The starting design is a minibinder of 79 residues, built from two helices, and the model finds no convincing way to seat it on its target, an Hpt domain-containing protein from a Flavobacteriales bacterium.

Target sequence: MNTPSIDLSYLERLYKGDRARVHAWVNIYLEELPILLERMDTCIQQDDAAGLVQVLHDLRPQAHYLGAREMHDILERMGSEARSRGASACTSRALELRAVCQAVERSLRTSFRPA

Starting binder sequence: DRRRRRRRRRIRREIEDLQFHYDFLKQAFRRLVARLSSSSTSEETRRKIRKQIEAIREEMREVEMELRSLRRELLEEEN

The predicted pose of the binder on its target:
């Protein structure tokens, strides 16, 4: 419901304020995200806990780059659930993660409109 | 002196951040190449993936060049 907070200070430090390079990273994130979320859904459907944990590990850097604390917390919780109760138990958390990622996407598109 | 030690620490952190970033880009590149090899991927999606791969390759080259420059700078500061 609420837009999750993001903090671009890490990316700005990484690129020393070079807006074009920050924008290039954002585009990579926006294109990579649907691929990873599709793999997440497949792992859940197949009850593939090891595969799901790997997808979550691949998503974790994105939360770091964006200072997206809610996204990070969901990823950690899903990892724990997948390891203890299996991937198919993560259906509800996956919907929550998808919603947060979409909210982050909207925030990024507003922040990085073409010049 | 103290200024040089602070500068060296900053350069090391920058190197660590860029190495993390390079590893992320490399993993993203590998996933996109694998998806391009899938027979189930539509031609429209393949065109989109090829553009993404090109962008990632260019960013990886820039990061690699910057890493080389920072590593040279760190070596000079340590002497």
């Amino acid at each position: 419901m609420n837009t999750p907070s993001i903090d671009l200070s890490y990316l700005e430090r990484l690129y020393k304020g070079d807006r074009a390079r920050v924008h290039a990273w954002v585009n990579i994130y926006l294109e990579e995200l649907p691929i990873l979320l599709e793999r997440m859904d497949t792992c859940i459907q197949q009850d593939d806990a090891a595969g799901l944990v790997q997808v979550l590990h691949d998503l974790r850097p994105q939360a770091h780059y964006l200072g997206a604390r809610e996204m990070h917390d969901i990823l950690e919780r899903m990892g724990s659930e997948a390891r203890s109760r299996g991937a198919s138990a993560c259906t509800s958390r996956a919907l929550e993660l998808r919603a947060v990622c979409q909210a982050v996407e909207r925030s990024l598109r507003t922040s990085f409109r073409p010049a | 002196d103290r200024r040089r030690r602070r500068r060296r620490r900053r350069i090391r952190r920058e190197i660590e951040d860029l190495q993390f970033h390079y590893d992320f880009l490399k993993q993203a590149f590998r996933r996109l190449v694998a998806r391009l090899s899938s027979s189930s991927t539509s031609e429209e999606t393949r065109r989109k993936i090829r553009k993404q791969i090109e962008a990632i390759r260019e960013e990886m080259r820039e990061v690699e060049m910057e890493l080389r420059s920072l590593r040279r700078e760190l070596l000079e500061e340590e002497n």

All structures and binding outcomes here are computer predictions, not measurements. Each candidate edits the parent, the best binder so far, and replaces it only if predicted to bind better.

What is Phe24→Thr likely to do to binding?

Prediction: Likely enhance it. The binder now settles into place, with Thr24 of its first helix against target Pro61 and Tyr65. The smaller side chain may be easier to accommodate in this sequence. The edit is kept.

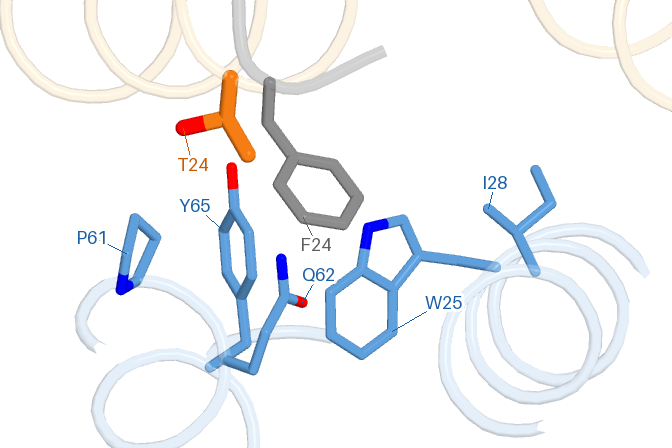
Phe24→Thr near target Pro61 and Tyr65, with the old side chain gray, the new one orange and target residues blue. Dashes in these pictures mark polar contacts in a single prediction; the text counts only contacts that most of the models share.

What impact do Thr24→Ser and Ile56→Ala have on binding strength?

Prediction: It is expected to decrease. No reliable placement remains. Both edits remove carbon that touches the target, at Pro61 and Tyr65 for the threonine and Ile28 for the isoleucine, so lost packing is a plausible cause.

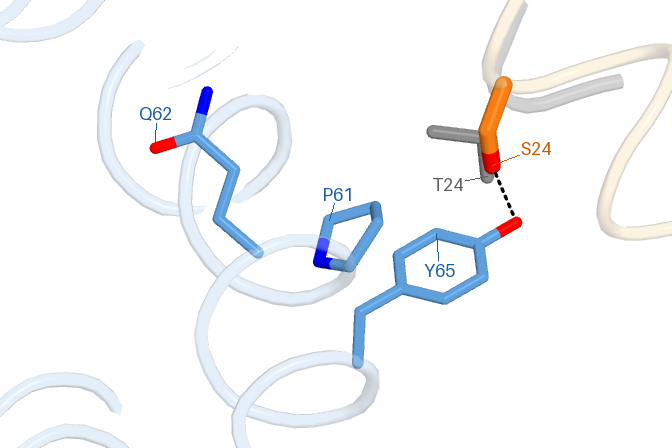
Thr24→Ser near target Pro61, Gln62 and Tyr65.

Suppose Asp17→Gln, Arg31→His, Ile56→Met and Glu62→Tyr are introduced. What happens to binding?

Prediction: It probably weakens greatly. The candidate has no dependable pose. In the parent, Asp17 pairs with target Arg13, Arg31 with target Glu32 and Asp58, and Glu62 with target Arg21. Removing these complementary charges together may unmoor it.

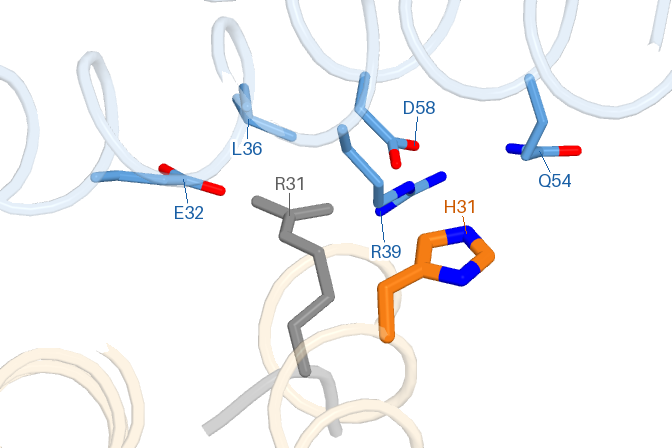
Arg31→His near target Glu32, Arg39 and Asp58.

What are His21→Met, Arg31→Lys, Glu62→Gly and Glu66→His likely to do?

Prediction: Likely diminish binding sharply. Placement becomes uncertain. The edits remove His21, which hydrogen-bonds to target Tyr15 and Tyr65, and glutamates that pair with target Arg21. Glycine may also loosen the binder's second helix.

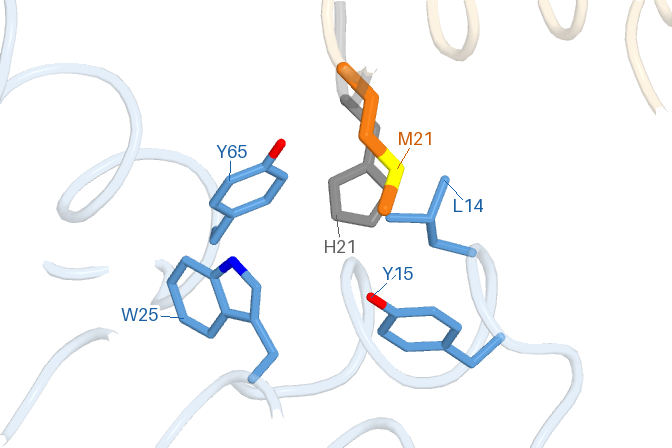
His21→Met laid onto the parent's pose, near target Tyr15, Trp25 and Tyr65.

How do His21→Leu and Glu62→Leu affect binding strength?

Prediction: Computed strength increases. Leu21 gives up histidine's side-chain hydrogen bonds but rests against target Tyr15 and Tyr65, with a backbone hydrogen bond to the latter. Leu62 lies against target Arg21 in place of a salt bridge. Leucine may suit the aromatic rings and arginine's hydrocarbon stem, though neither edit is tested alone. Both carry forward.

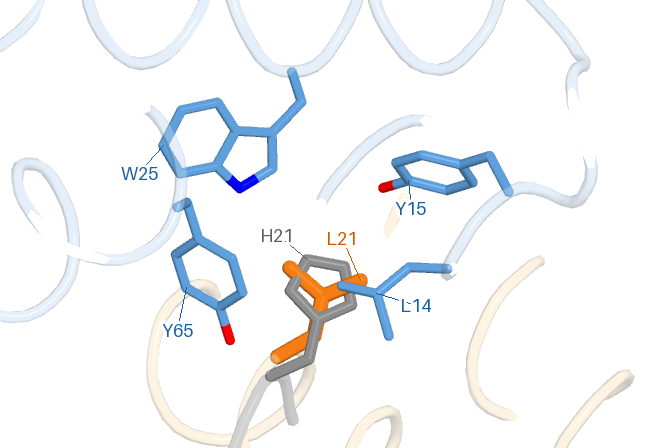
His21→Leu near target Leu14, Tyr15, Trp25 and Tyr65.

Suppose Thr24→Phe is introduced. What happens to binding?

Prediction: It probably weakens. Threonine's contacts with target Pro61 and Tyr65 give way to ring contacts with Trp25, Ile28, Tyr29, Glu32 and Gln62. The binder shifts, and its Arg31 stops packing against target Asp58. In this parent, making room for the ring apparently costs more than it returns.

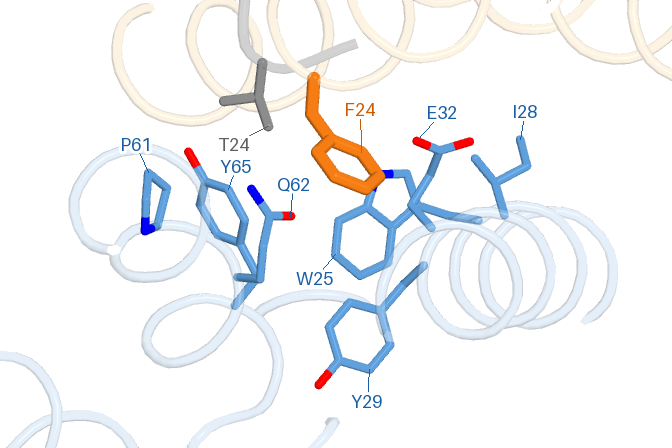
Thr24→Phe near target Trp25, Tyr29, Pro61 and Tyr65.

What are Arg31→Tyr, Ile56→Val, Glu59→Lys and Glu66→Ser likely to do?

Prediction: Likely diminish binding greatly. The binder adopts a different pose, with Lys59 paired to target Glu32. The parent's salt bridges from Arg31 to target Glu32 and Asp58, and from Glu59 and Glu66 to target Arg21, are gone, suggesting that they help orient it.

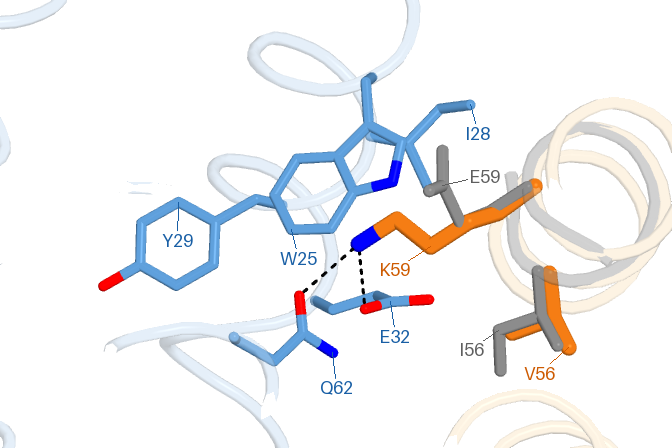
Glu59→Lys and Ile56→Val near target Trp25, Glu32 and Gln62, with the parent laid onto the new pose.

What impact does Arg4→Gln have on binding strength?

Prediction: Modelled strength is essentially unaffected. Neither side chain makes lasting contact with the target, and the parent stays.

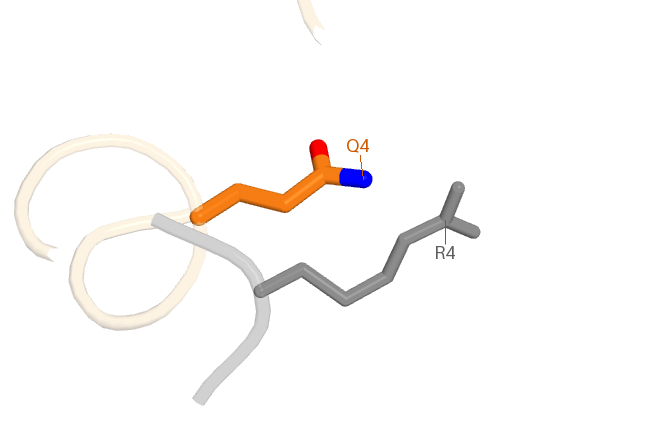
Arg4→Gln, with no target residue near enough to draw.

Suppose the binder takes Asp17→His, Ala28→Leu, Gln52→Asn and Ala55→Ser. What happens?

Prediction: Binding probably weakens. His17 keeps contact with target Tyr10 and Leu14 but loses the salt bridge to Arg13, while binder Glu66 switches from target Arg21 to Lys16. These changes may outweigh Leu28's fuller contact with target Glu32 and Asn52's hydrogen bond to target Glu31.

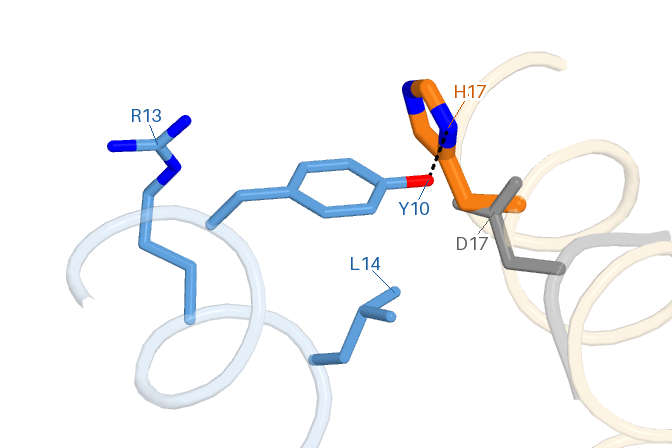
Asp17→His near target Tyr10, Arg13 and Leu14.

What is Arg31→His likely to do by itself?

Prediction: Likely diminish binding severely. The model can no longer place the binder with confidence. Shorter and mostly neutral, histidine probably cannot replace arginine's salt bridges to target Glu32 and Asp58, on which this parent seems to depend.

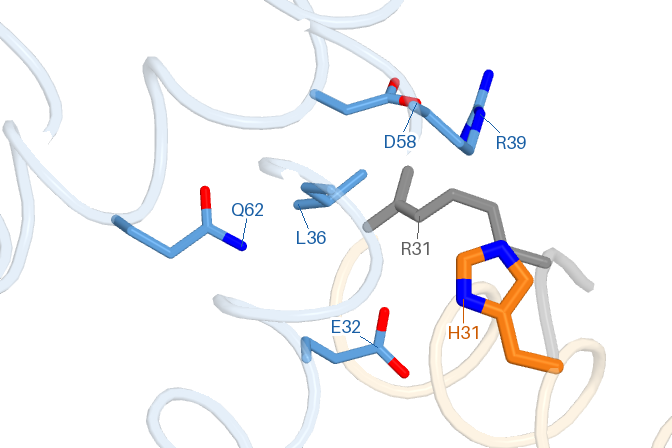
Arg31→His near target Glu32, Leu36 and Asp58.

How does Arg35→Asp affect binding strength?

Prediction: It is expected to decrease. The binder's long arginine leans on target Ile35, whereas aspartate hardly reaches it. A short, charged group is presumably a poor partner for that hydrophobic residue.

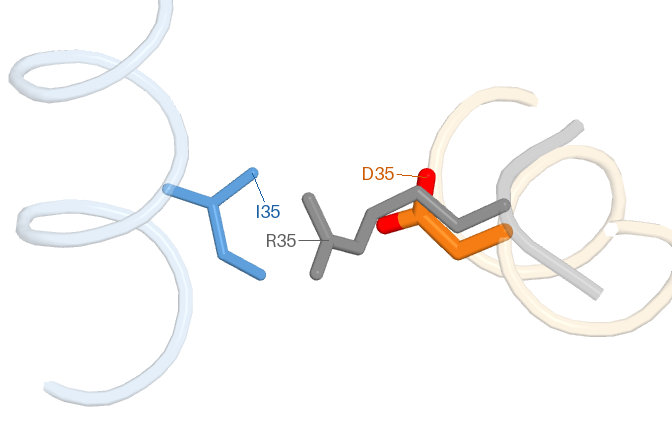
Arg35→Asp beside target Ile35.

Suppose Phe20→Asp, Thr24→Phe, Val33→Gln and Gln52→Lys are introduced. What happens?

Prediction: Binding probably weakens greatly. Asp20 only grazes target Pro61 and Tyr65, which Phe20 covers in the parent. The pose shifts, and binder Glu66 loses target Arg21. Phe24's packing around target Trp25 and Lys52's salt bridge to target Glu31 apparently cannot compensate.

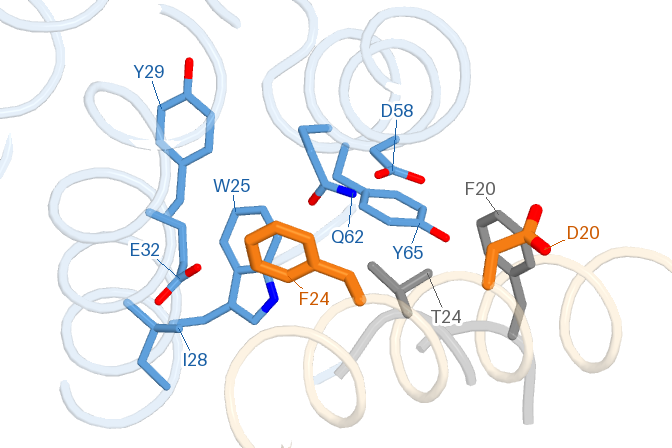
Thr24→Phe and Phe20→Asp near target Trp25, Asp58 and Tyr65.

What are Phe20→Leu and Leu25→Ile likely to do?

Prediction: Likely diminish binding sharply. Leu20 still meets target Pro61 and Tyr65, and Ile25 makes fuller contact with target Trp25 and Ile28, although binder Thr24 loses target Tyr65. The contacts do not explain so large a drop.

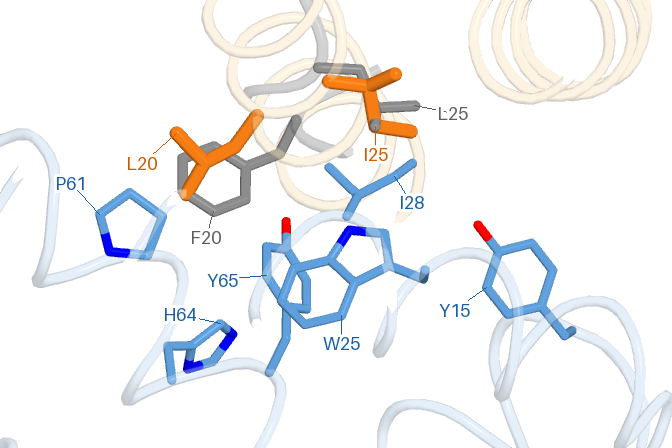
Phe20→Leu and Leu25→Ile near target Trp25, Ile28, Pro61 and Tyr65.

What impact do Leu18→Phe, Leu21→Asn, Arg35→Leu and Glu59→Ile have?

Prediction: Computed binding strength decreases. Phe18 settles against target Leu14, and Asn21 hydrogen-bonds to target Tyr15 and Trp25. However, the pose shifts and binder positions 59 and 66 both lose their salt bridges to target Arg21, which may cost more.

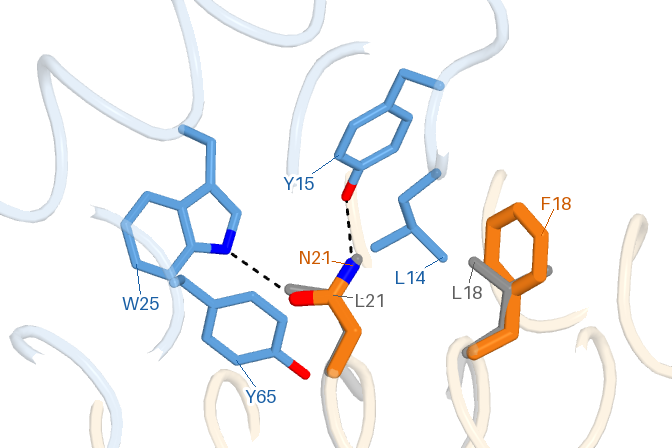
Leu21→Asn and Leu18→Phe near target Leu14, Tyr15 and Trp25.

Suppose Ala55→Ile is introduced. What happens to binding?

Prediction: Probably little change at all. Isoleucine reaches target Ile28, which alanine only brushes, but the added contact brings no evident benefit. The parent stays.

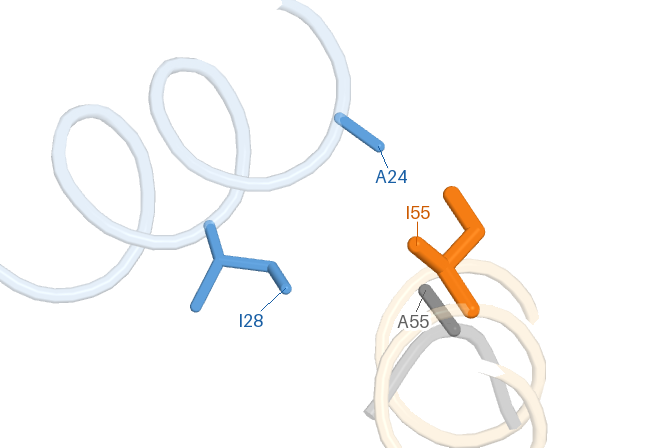
Ala55→Ile near target Ala24 and Ile28.

What are Leu18→Phe, Thr24→Phe, Gln52→Lys and Glu66→Asp likely to do?

Prediction: Likely enhance binding greatly. Phe18 covers target Leu14 and Tyr15, where leucine makes scant contact, and Phe24 nestles among target Trp25, Tyr29, Glu32 and Gln62. Lys52 adds a salt bridge to target Glu31, while Asp66 preserves the one to target Arg21. The binder shifts, its Arg31 leaving target Asp58.

Phe18, Phe24 and Lys52 each appear in earlier losing candidates, so the benefit seems to depend on the combination, perhaps because the other edits support the pose Phe24 requires. All four carry forward.

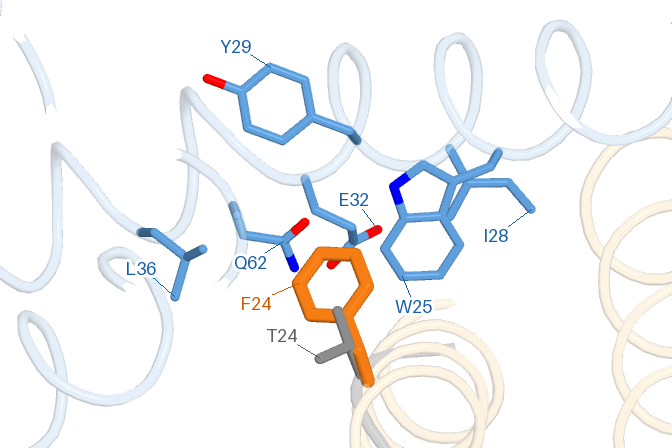
Thr24→Phe near target Trp25, Tyr29, Glu32 and Gln62, with the parent laid onto the new pose.

How do Leu21→Trp, Phe24→Val, Arg31→His and Glu59→Arg affect binding strength?

Prediction: It is expected to fall steeply. No trustworthy pose emerges. Tryptophan may crowd target Trp25 and Tyr65, valine may underfill the ring's site, histidine forfeits the charge pairing with target Glu32, and Arg59 could repel target Arg21. Their shares cannot be separated.

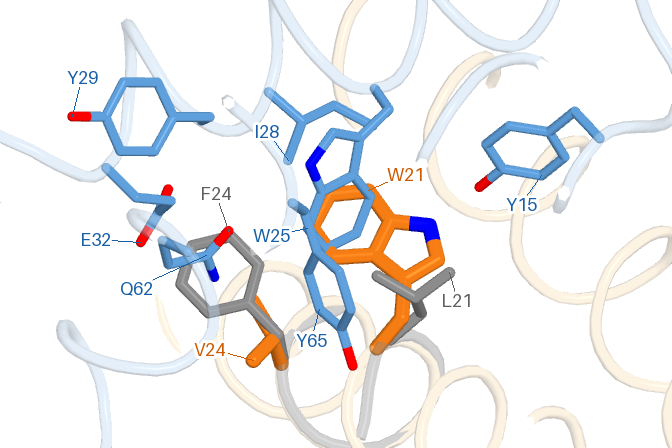
Leu21→Trp and Phe24→Val laid onto the parent's pose, near target Trp25, Tyr29 and Tyr65.

Suppose Leu25→Tyr, Arg31→His, Ser40→Thr and Val63→Thr are introduced. What happens?

Prediction: Binding likely improves. Tyr25 retains leucine's contacts with target Trp25 and Ile28 and adds a hydrogen bond to that tryptophan's backbone. His31 hydrogen-bonds to target Glu32 and touches Ile35; histidine may be tolerable now because this parent already does without the bridge to target Asp58. Thr40, in the binder's loop, has no steady partner, and Thr63 merely skims target Arg21. All four are kept, with none individually credited.

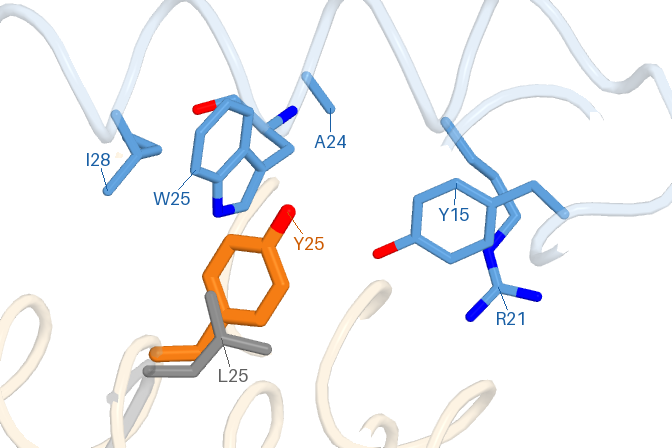
Leu25→Tyr near target Ala24, Trp25 and Ile28.

What are Phe24→Ala and His31→Asn likely to do?

Prediction: Likely diminish binding greatly. Ala24 retains target Trp25 but loses Ile28, Tyr29, Glu32 and Gln62. Asn31 keeps the hydrogen bond to target Glu32 without histidine's packing. The vacated ring site is a plausible cause, though both edits may contribute.

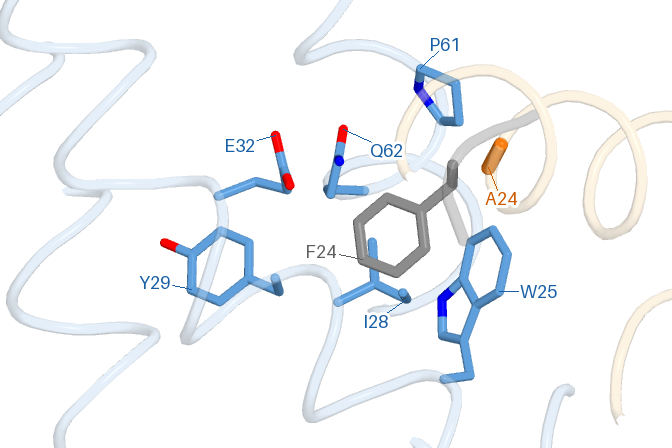
Phe24→Ala near target Trp25, Ile28, Tyr29 and Gln62.

The best design overall is the standing parent, which has a confidently modelled interface and is predicted to bind far better than the start. It carries Leu18→Phe, His21→Leu, Leu25→Tyr, Arg31→His, Ser40→Thr, Gln52→Lys, Glu62→Leu, Val63→Thr and Glu66→Asp, with its original Phe24 restored.

Final binder sequence: DRRRRRRRRRIRREIEDFQFLYDFYKQAFRHLVARLSSSTTSEETRRKIRKKIEAIREEMRLTEMDLRSLRRELLEEEN

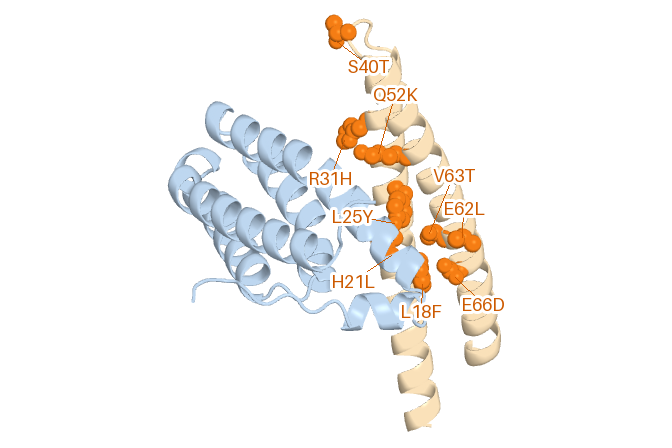
The final complex, with the target pale blue, the binder pale orange and side chains that differ from the start as orange spheres.

Against this target, the predictions favor an aromatic and hydrophobic face on the binder's first helix: Phe18 at target Leu14 and Tyr15, Phe20 over target Pro61 and Tyr65, and Leu21, Phe24 and Tyr25 around target Trp25. Polar groups flank it, with Asp17 hydrogen-bonding to target Tyr10 and Tyr65, and His31 to target Glu32. On the second helix, they favor Lys52 opposite target Glu31, hydrophobic Ile56 on target Ile28, and acidic side chains at 59 and 66 that join Leu62 around target Arg21.

The predictions disfavor candidates that shrink the rings at binder positions 20 or 24 once these are seated, neutralize or reverse the acids at 17, 59 or 66, or put aspartate at 35, though most of that evidence comes from combined edits. Binder positions 24 and 31 need to be chosen with the pose in mind: threonine and arginine are favored in the earlier arrangement, and phenylalanine and histidine succeed only alongside other edits in the shifted one.